Mutating a helical minibinder against UPF0235 protein E6H58_05090

The target, UPF0235 protein E6H58_05090 from Betaproteobacteria: MTRRPVSSTSAWPCVRETKDGVVIDLSVVPGAKRTELSGVHDGALRVRLAAPPVDGKANDELLRWLAAELAQPRRAVSLLRGTSSRRKQVLVKVALADVLTWLLAQPSLH

The starting 69-residue minibinder: QTQQQRRMRRMLMRMRRMLIMMIMMIMRMRRNRKKGMGKEENERRTRRLTRIQLFLIGLLMRVNELLQQ

This is the structural model for those sequences.
């Protein structure tokens, strides 16, 4: 067993490992020209979405984008909470190590 | 003092790039099933590689912290 902190997510309160995958807390801003990560706000990943502020379209764009970013099929990504809210929780069926790798590679978070 | 700070930053940037490359390599190795390996052996390999990836992630986080100073 490694000596690295089991709470690797303590540096990233917006992500939590579960038995079903990784849960990511996000805060979304629709109506952008392109979908991109734009930082962390209040413990959630802030994401600008290239989609109108209509819940179904914004949610679809978020899930499509996150699946692409994490190199996972669309079916591995599902919305757990926040259908009609700017604050959302998304489950991704991916290893925590890969989500952390992705976060560390994002220039907007450094 | 200023020259020493620039040298340190260049070294840290090289370390950052190297760590990112190593982490990506480990991730690819984890995702690629080794030919001829049984299910249980592959699971042990995957757990070992995941531990290595998490260790390198920890090192990268420390390098990033130093670069922000």
């Amino acid at each position: 067993m490694t000596r690295r902190p089991v709470s690797s997510t303590s540096a990233w309160p917006c992500v939590r490992e579960t038995k079903d995958g990784v849960v990511i807390d996000l805060s979304v801003v629709p109506g952008a020209k392109r979908t991109e990560l734009s930082g962390v706000h209040d413990g959630a990943l802030r994401v600008r979405l290239a989609a109108p502020p209509v819940d179904g379209k914004a949610n679809d764009e978020l899930l499509r984008w996150l699946a692409a970013e994490l190199a996972q099929p669309r079916r591995a990504v599902s919305l757990l909470r926040g259908t009609s809210s700017r604050r959302k929780q998304v489950l991704v069926k991916v290893a925590l190590a890969d989500v952390l790798t992705w976060l560390l590679a994002q220039p907007s978070l450094h | 003092q200023t020259q020493q700070q620039r040298r340190m930053r260049r070294m840290l940037m090289r370390m950052r790039r190297m760590l990112i490359m190593m982490i990506m390599m480990i991730m690819r190795m984890r995702r690629n099933r080794k030919k001829g390996m049984g299910k249980e052996e592959n699971e042990r390999r995957t757990r070992r590689l995941t531990r290595i990836q998490l260790f390198l992630i920890g090192l990268l986080m420390r390098v990033n912290e130093l670069l922000q100073q």

The site centred on a target helix that presented the acidic Asp98 alongside the mostly nonpolar Ala97, Leu100, Thr101 and Leu104, with loops around its edges. The binder laid two helices against this surface. All structures here were modelled, so read every effect on binding as a prediction and none as a measurement.

Each mutant was compared with the parent sequence, meaning the best design up to that point. Target residues are labelled as such, and all others belong to the binder.

1. The mutation p.Phe55Leu replaced a helix 2 aromatic that had no lasting contact with the target. With it in place, the binder was predicted to roughly match the parent sequence, which was retained. Leu55 also stayed out of the interface, and the packing of Met61 against target Leu104 dropped out at no apparent cost.

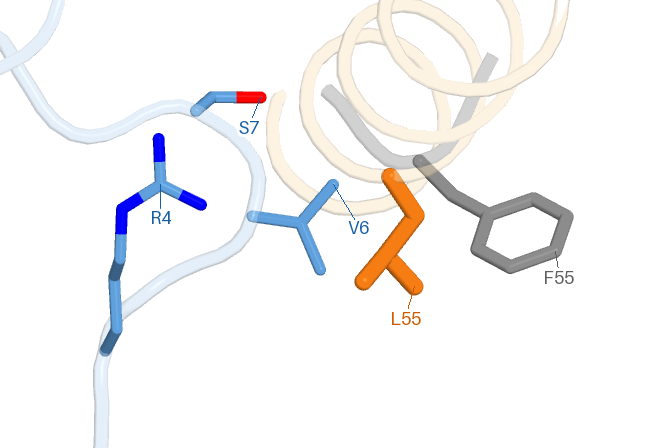
The p.Phe55Leu site, with the old side chain in gray, the new one in orange, and target Arg4, Val6 and Ser7 in blue. Each close-up shows one of several predicted models, with close polar atoms joined by dashes; the text counts only contacts that most of the models share.

2. This mutant combined p.Phe55Asn with p.Ile57Glu. Phe55 had no steady partner, while Ile57, also in helix 2, rested on target Ala97, Leu100 and Leu104. The binder bearing both was predicted to engage the target far less tightly than the parent sequence did, and was dropped. No reliable binding arrangement emerged. Burying a carboxylate among nonpolar side chains is costly, which made Glu57 the likelier cause, though neither mutation was tested alone.

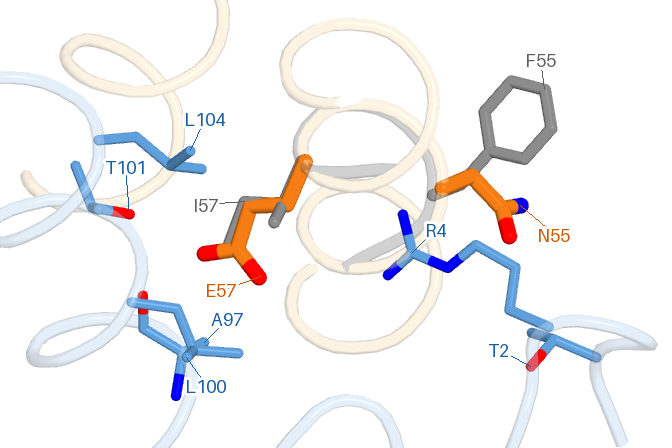
The p.Ile57Glu and p.Phe55Asn mutant overlaid on the parent pose, with target Thr2, Arg4, Ala97, Leu100, Thr101 and Leu104.

3. The mutations p.Arg48Ile and p.Leu49Glu altered neighbouring helix 2 residues, neither in regular contact with the target. As long as both were included, the binder was expected to fall far short of the parent sequence, so the pair was discarded. The complex could not be modelled with confidence. Direct contacts did not explain this, although rearranging charged and nonpolar residues may have disturbed the binder's own fold.

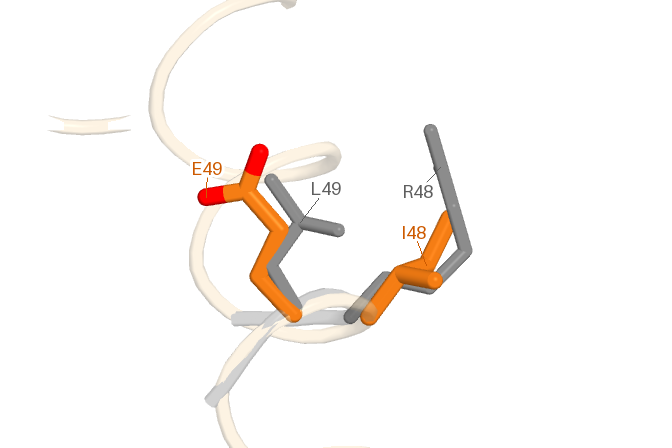
The p.Arg48Ile and p.Leu49Glu mutant overlaid on the parent pose, with no target residue near enough to draw.

4. In helix 1, p.Ile23Thr changed a residue that packed against target Thr101. The modelled interface was far worse than that of the parent sequence, which stayed in place. The mutant had no dependable placement on the target. Threonine keeps the branching of isoleucine but is smaller and more polar, so it probably supplied too little hydrophobic surface here.

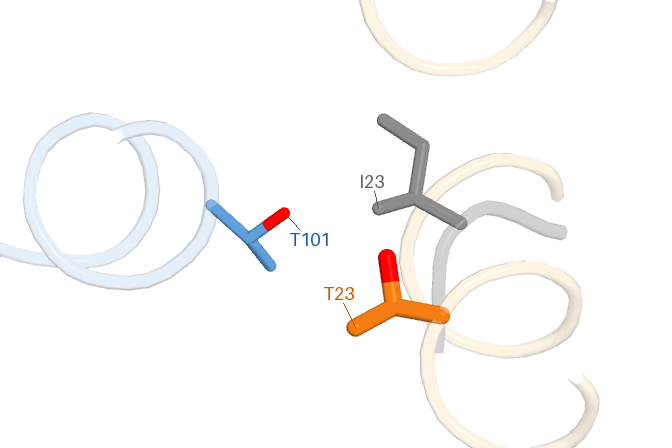
The p.Ile23Thr mutant overlaid on the parent pose, beside target Thr101.

5. With p.Phe55Met, a flexible thioether replaced the ring that lay outside the interface. This was likely a wash for predicted binding, and it was not carried forward. Met55 found no steady target partner either, suggesting that the interface did not depend on an aromatic there.

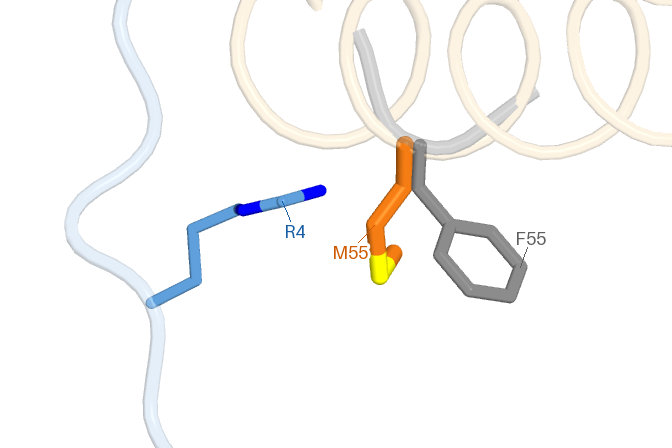
Close-up of p.Phe55Met with target Arg4.

6. The mutation p.Phe55Ala cut the same noncontacting side chain down to a methyl group. With alanine in place, the modelled binder performed about as well as the parent sequence, which was kept. Ala55 formed no persistent contact, and bulk at this position appeared to be dispensable.

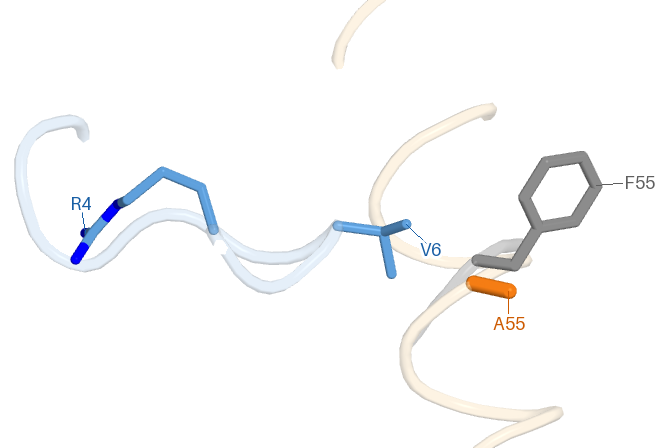
Close-up of p.Phe55Ala with target Arg4 and Val6.

7. Next, p.Phe55Gln put a polar amide in place of the unengaged ring. The binder bearing it was predicted to hold the target about as tightly as the parent sequence did, and nothing was carried forward. Gln55 also lacked a stable contact, so the position seemed as tolerant of polarity as of size.

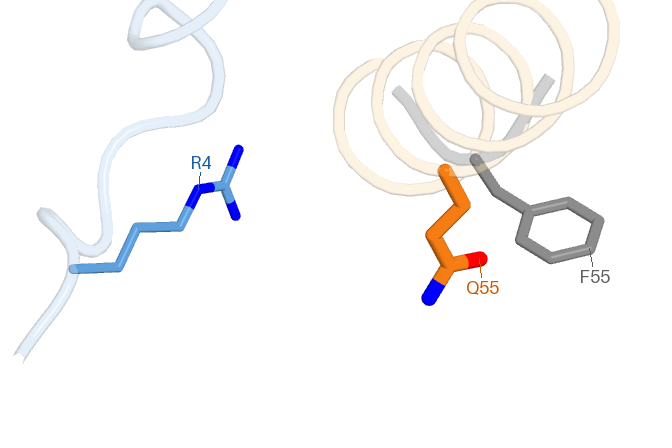
Close-up of p.Phe55Gln with target Arg4.

8. The mutation p.Leu54Tyr changed a helix 2 residue that sat against target Ala97. As long as it was included, the binder was expected to outbind the parent sequence by a wide margin, and this mutant became the new parent. Tyr54 still lay on target Ala97. Elsewhere, Arg16 gained a hydrogen bond to the backbone of target Ala105, and Asn64 to that of target Leu104. A broad aromatic ring may have covered the surface better than leucine and helped seat both helices.

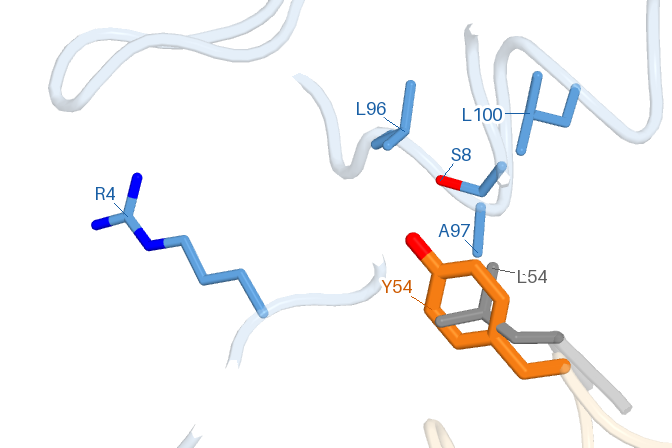
Close-up of p.Leu54Tyr with target Arg4, Ser8, Leu96, Ala97 and Leu100.

9. This mutant paired p.Ile23Leu, at the contact with target Thr101, with p.Phe55Lys, outside the interface. The pair was likely an improvement in predicted binding, and both entered the parent sequence. Leu23 kept the contact, Lys55 had no steady partner, and Ile57 regained packing against target Leu104. The Arg16 and Asn64 hydrogen bonds disappeared, as did a contact between Met27 and target Thr101. The earlier tolerance at position 55 hinted at a better fit for leucine, but neither mutation was isolated and the contacts gave no clear explanation.

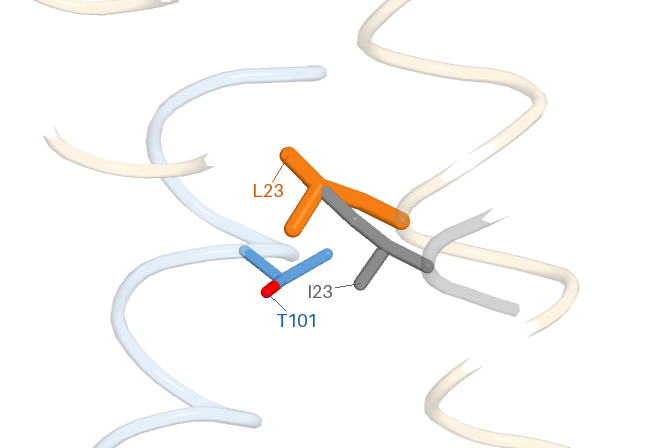
Close-up of p.Ile23Leu with target Thr101.

10. The reversion p.Tyr54Leu removed a ring that now touched target Arg4, Pro5 and Ala97. The predicted result was a setback, so Tyr54 stayed. Leu54 reached only target Ala97, and Met61 lost a contact with target Ser8. This suggested that the ring helped by spanning the gap between the target's helix and its N-terminal loop.

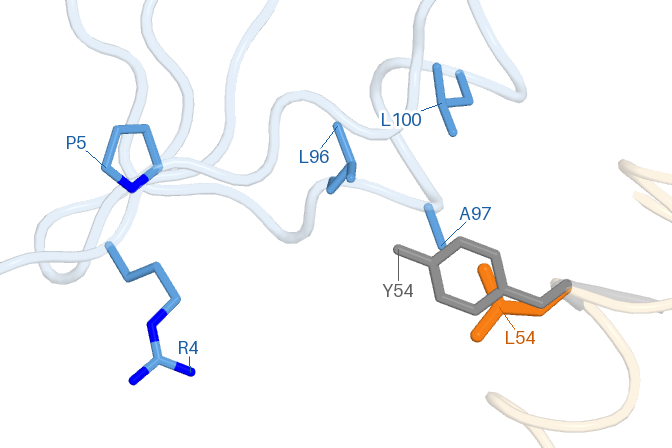
Close-up of p.Tyr54Leu with target Arg4, Pro5, Leu96, Ala97 and Leu100.

11. Near the end of helix 2, p.Glu65Gln neutralized a residue with no sustained target contact. With it in place, the binder roughly matched the parent sequence in the predictions, and Glu65 was retained. Gln65 was similarly unengaged, so the charge there probably mattered little.

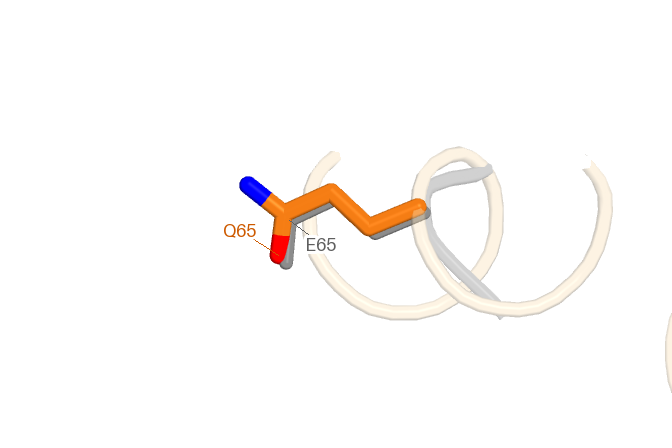
Close-up of p.Glu65Gln, with no target residue within drawing distance.

12. The mutation p.Arg30His replaced a helix 1 arginine that formed a salt bridge with target Asp98. The binder bearing it was predicted to engage the target far less tightly than the parent sequence did, and was set aside. His30 only grazed the aspartate. Arg31 also lost its salt bridge to target Asp98 and its hydrogen bond to the backbone of target Leu70, although Met27 picked up target Thr101. Being shorter and mostly neutral, histidine presumably could not sustain this charged cluster.

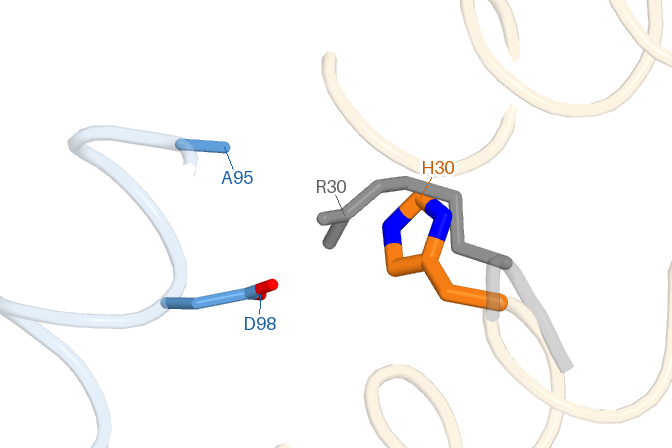
Close-up of p.Arg30His with target Ala95 and Asp98.

13. With p.Tyr54Trp, a larger ring replaced the one lying against target Arg4, Pro5 and Ala97. As long as it was included, the binder was expected to track the parent sequence closely, so tyrosine remained. Trp54 kept those contacts and added target Leu96 and Leu100, while Arg51 reached target Thr2. Either aromatic apparently sufficed, and the extra contacts brought no clear predicted gain.

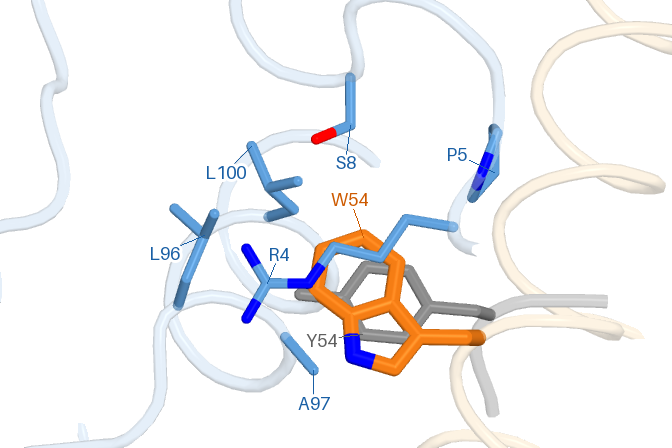
Close-up of p.Tyr54Trp with target Arg4, Pro5, Ser8, Leu96, Ala97 and Leu100.

14. This mutant carried p.Met24Tyr and p.Gln53Tyr. Met24 in helix 1 merely brushed target Thr101 and Ala105. Gln53 in helix 2 packed against target Ala97 and hydrogen bonded to its backbone, as well as to target Asp98 and Thr101. The computed interface was far worse than that of the parent sequence, and both mutations were dropped. No trustworthy bound structure resulted. Tyrosine probably could not reproduce the glutamine's hydrogen bonds, though crowding at position 24 could also have contributed.

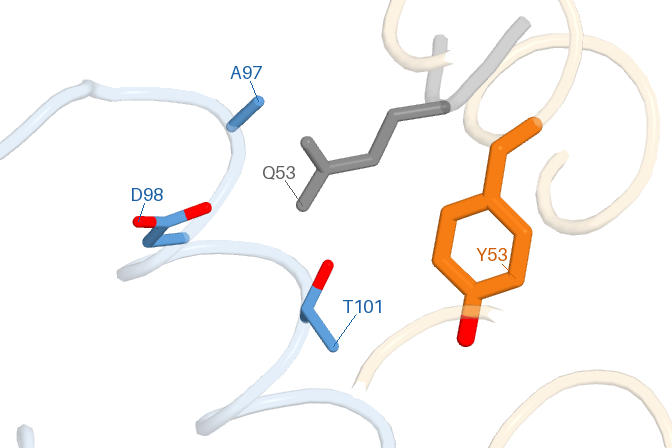
The p.Gln53Tyr site overlaid on the parent pose, with target Ala97, Asp98 and Thr101.

15. The mutation p.Ile57Val trimmed one carbon from the side chain nestled among target Ala97, Leu100 and Leu104. It was likely a major setback for predicted binding, and Ile57 was kept. Val57 still met the leucines but no longer reached target Ala97. Tyr54 lost target Pro5, while Met27 gained target Thr101. The patch seemed to need filling closely, so that even a conservative shortening loosened the nearby packing.

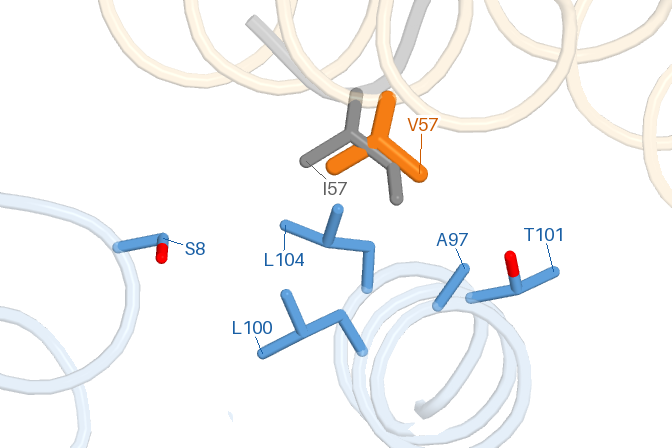
Close-up of p.Ile57Val with target Ser8, Ala97, Leu100, Thr101 and Leu104.

16. Further along helix 2, p.Met61Ala shortened a residue that touched target Ser8 and Leu104. With it in place, the binder was predicted to outperform the parent sequence, and it became the new parent. Ala61 still contacted target Leu104, and Met27 gained target Thr101. Asn64 now hydrogen bonded to the backbone of target Leu104 and rested on target His110. A small, helix-favoring residue may have let this end of the binder settle closer.

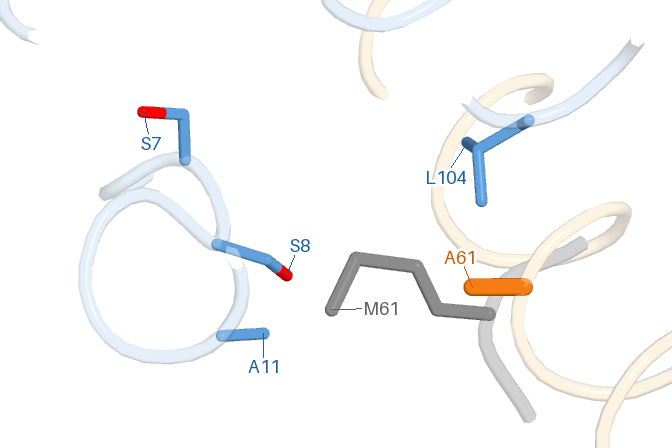
Close-up of p.Met61Ala with target Ser7, Ser8, Ala11 and Leu104.

17. The helix 2 mutations p.Leu60Glu and p.Gln68Phe replaced residues lying against target Leu104 and His110, respectively. The binder bearing them was predicted to bind less tightly than the parent sequence did, and was not kept. The binder shifted, leaving Glu60 on target Leu104 and Phe68 on target Arg4. Ile20, Met24 and Tyr54 gained contacts, but Ile57, Ala61 and Asn64 all lost their hold on target Leu104. A charge beside that leucine was plausibly unfavorable, though Phe68 could also have driven the shift.

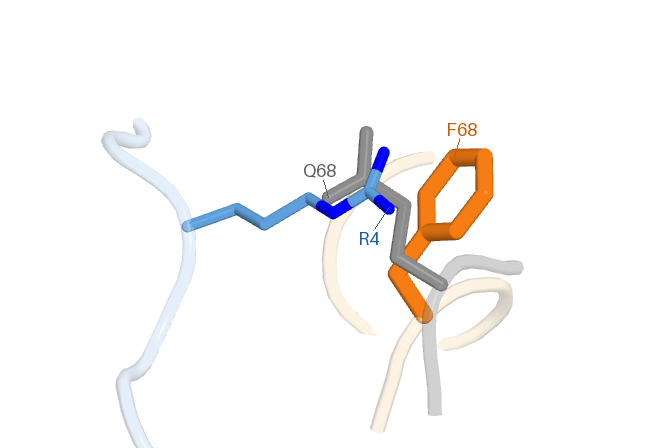
The p.Gln68Phe site with target Arg4, showing the parent binder overlaid on the mutant's pose.

18. This mutant joined p.Arg30Ile, at the salt bridge to target Asp98, with p.Ala61Gly, at the contact with target Leu104. As long as both were included, the binder was expected to underperform the parent sequence, which was retained. Ile30 had no steady partner, and Gly61 only skimmed target Ser7 and Leu104. Gln53 lost its hydrogen bonds to target Ala97 and Thr101, although Ile57 gained target Leu100. Both the missing charge and glycine's tendency to loosen helices could have contributed.

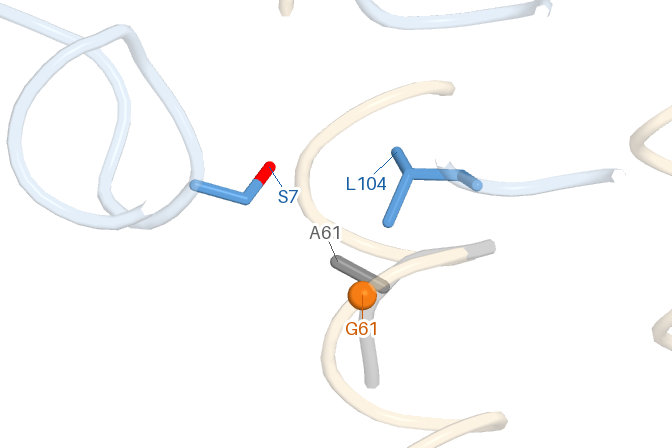
Close-up of p.Ala61Gly with target Ser7 and Leu104.

The best design overall was mutant 16, which carried p.Ile23Leu, p.Leu54Tyr, p.Phe55Lys and p.Met61Ala. Its interface was modelled with confidence, and it was predicted to bind far better than the starting design.

Its sequence: QTQQQRRMRRMLMRMRRMLIMMLMMIMRMRRNRKKGMGKEENERRTRRLTRIQYKLIGLLARVNELLQQ

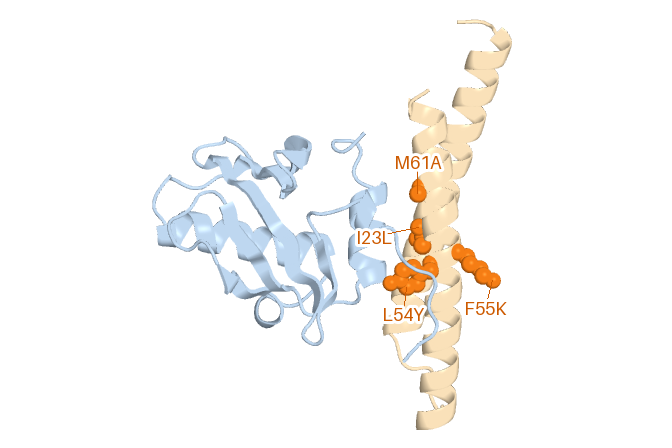
The whole final complex, with the target in pale blue, the binder in pale orange, and side chains that differ from the start as orange spheres.

For this target, the predictions favored a polar cluster beside a closely fitted nonpolar strip. Arg30 and Arg31 formed salt bridges with target Asp98, while Gln53 hydrogen bonded to target Ala97, Asp98 and Thr101. Along the strip, they favored a full-sized aliphatic residue at position 23 against target Thr101 and isoleucine at 57, with Leu60 and a small Ala61 over target Leu104. Position 54 did best as tyrosine or tryptophan, reaching from target Ala97 toward the N-terminal loop. Asn64 and Gln68 extended the final interface to target His110. Position 55 accepted varied side chains, and position 65 did not need its charge.

The predictions argued against threonine at 23, histidine at 30, leucine at 54 and valine at 57. With less certainty, since these came in pairs, they also disfavored glutamate at 57 or 60, tyrosines at 24 and 53, isoleucine at 30 with glycine at 61, and isoleucine at 48 with glutamate at 49.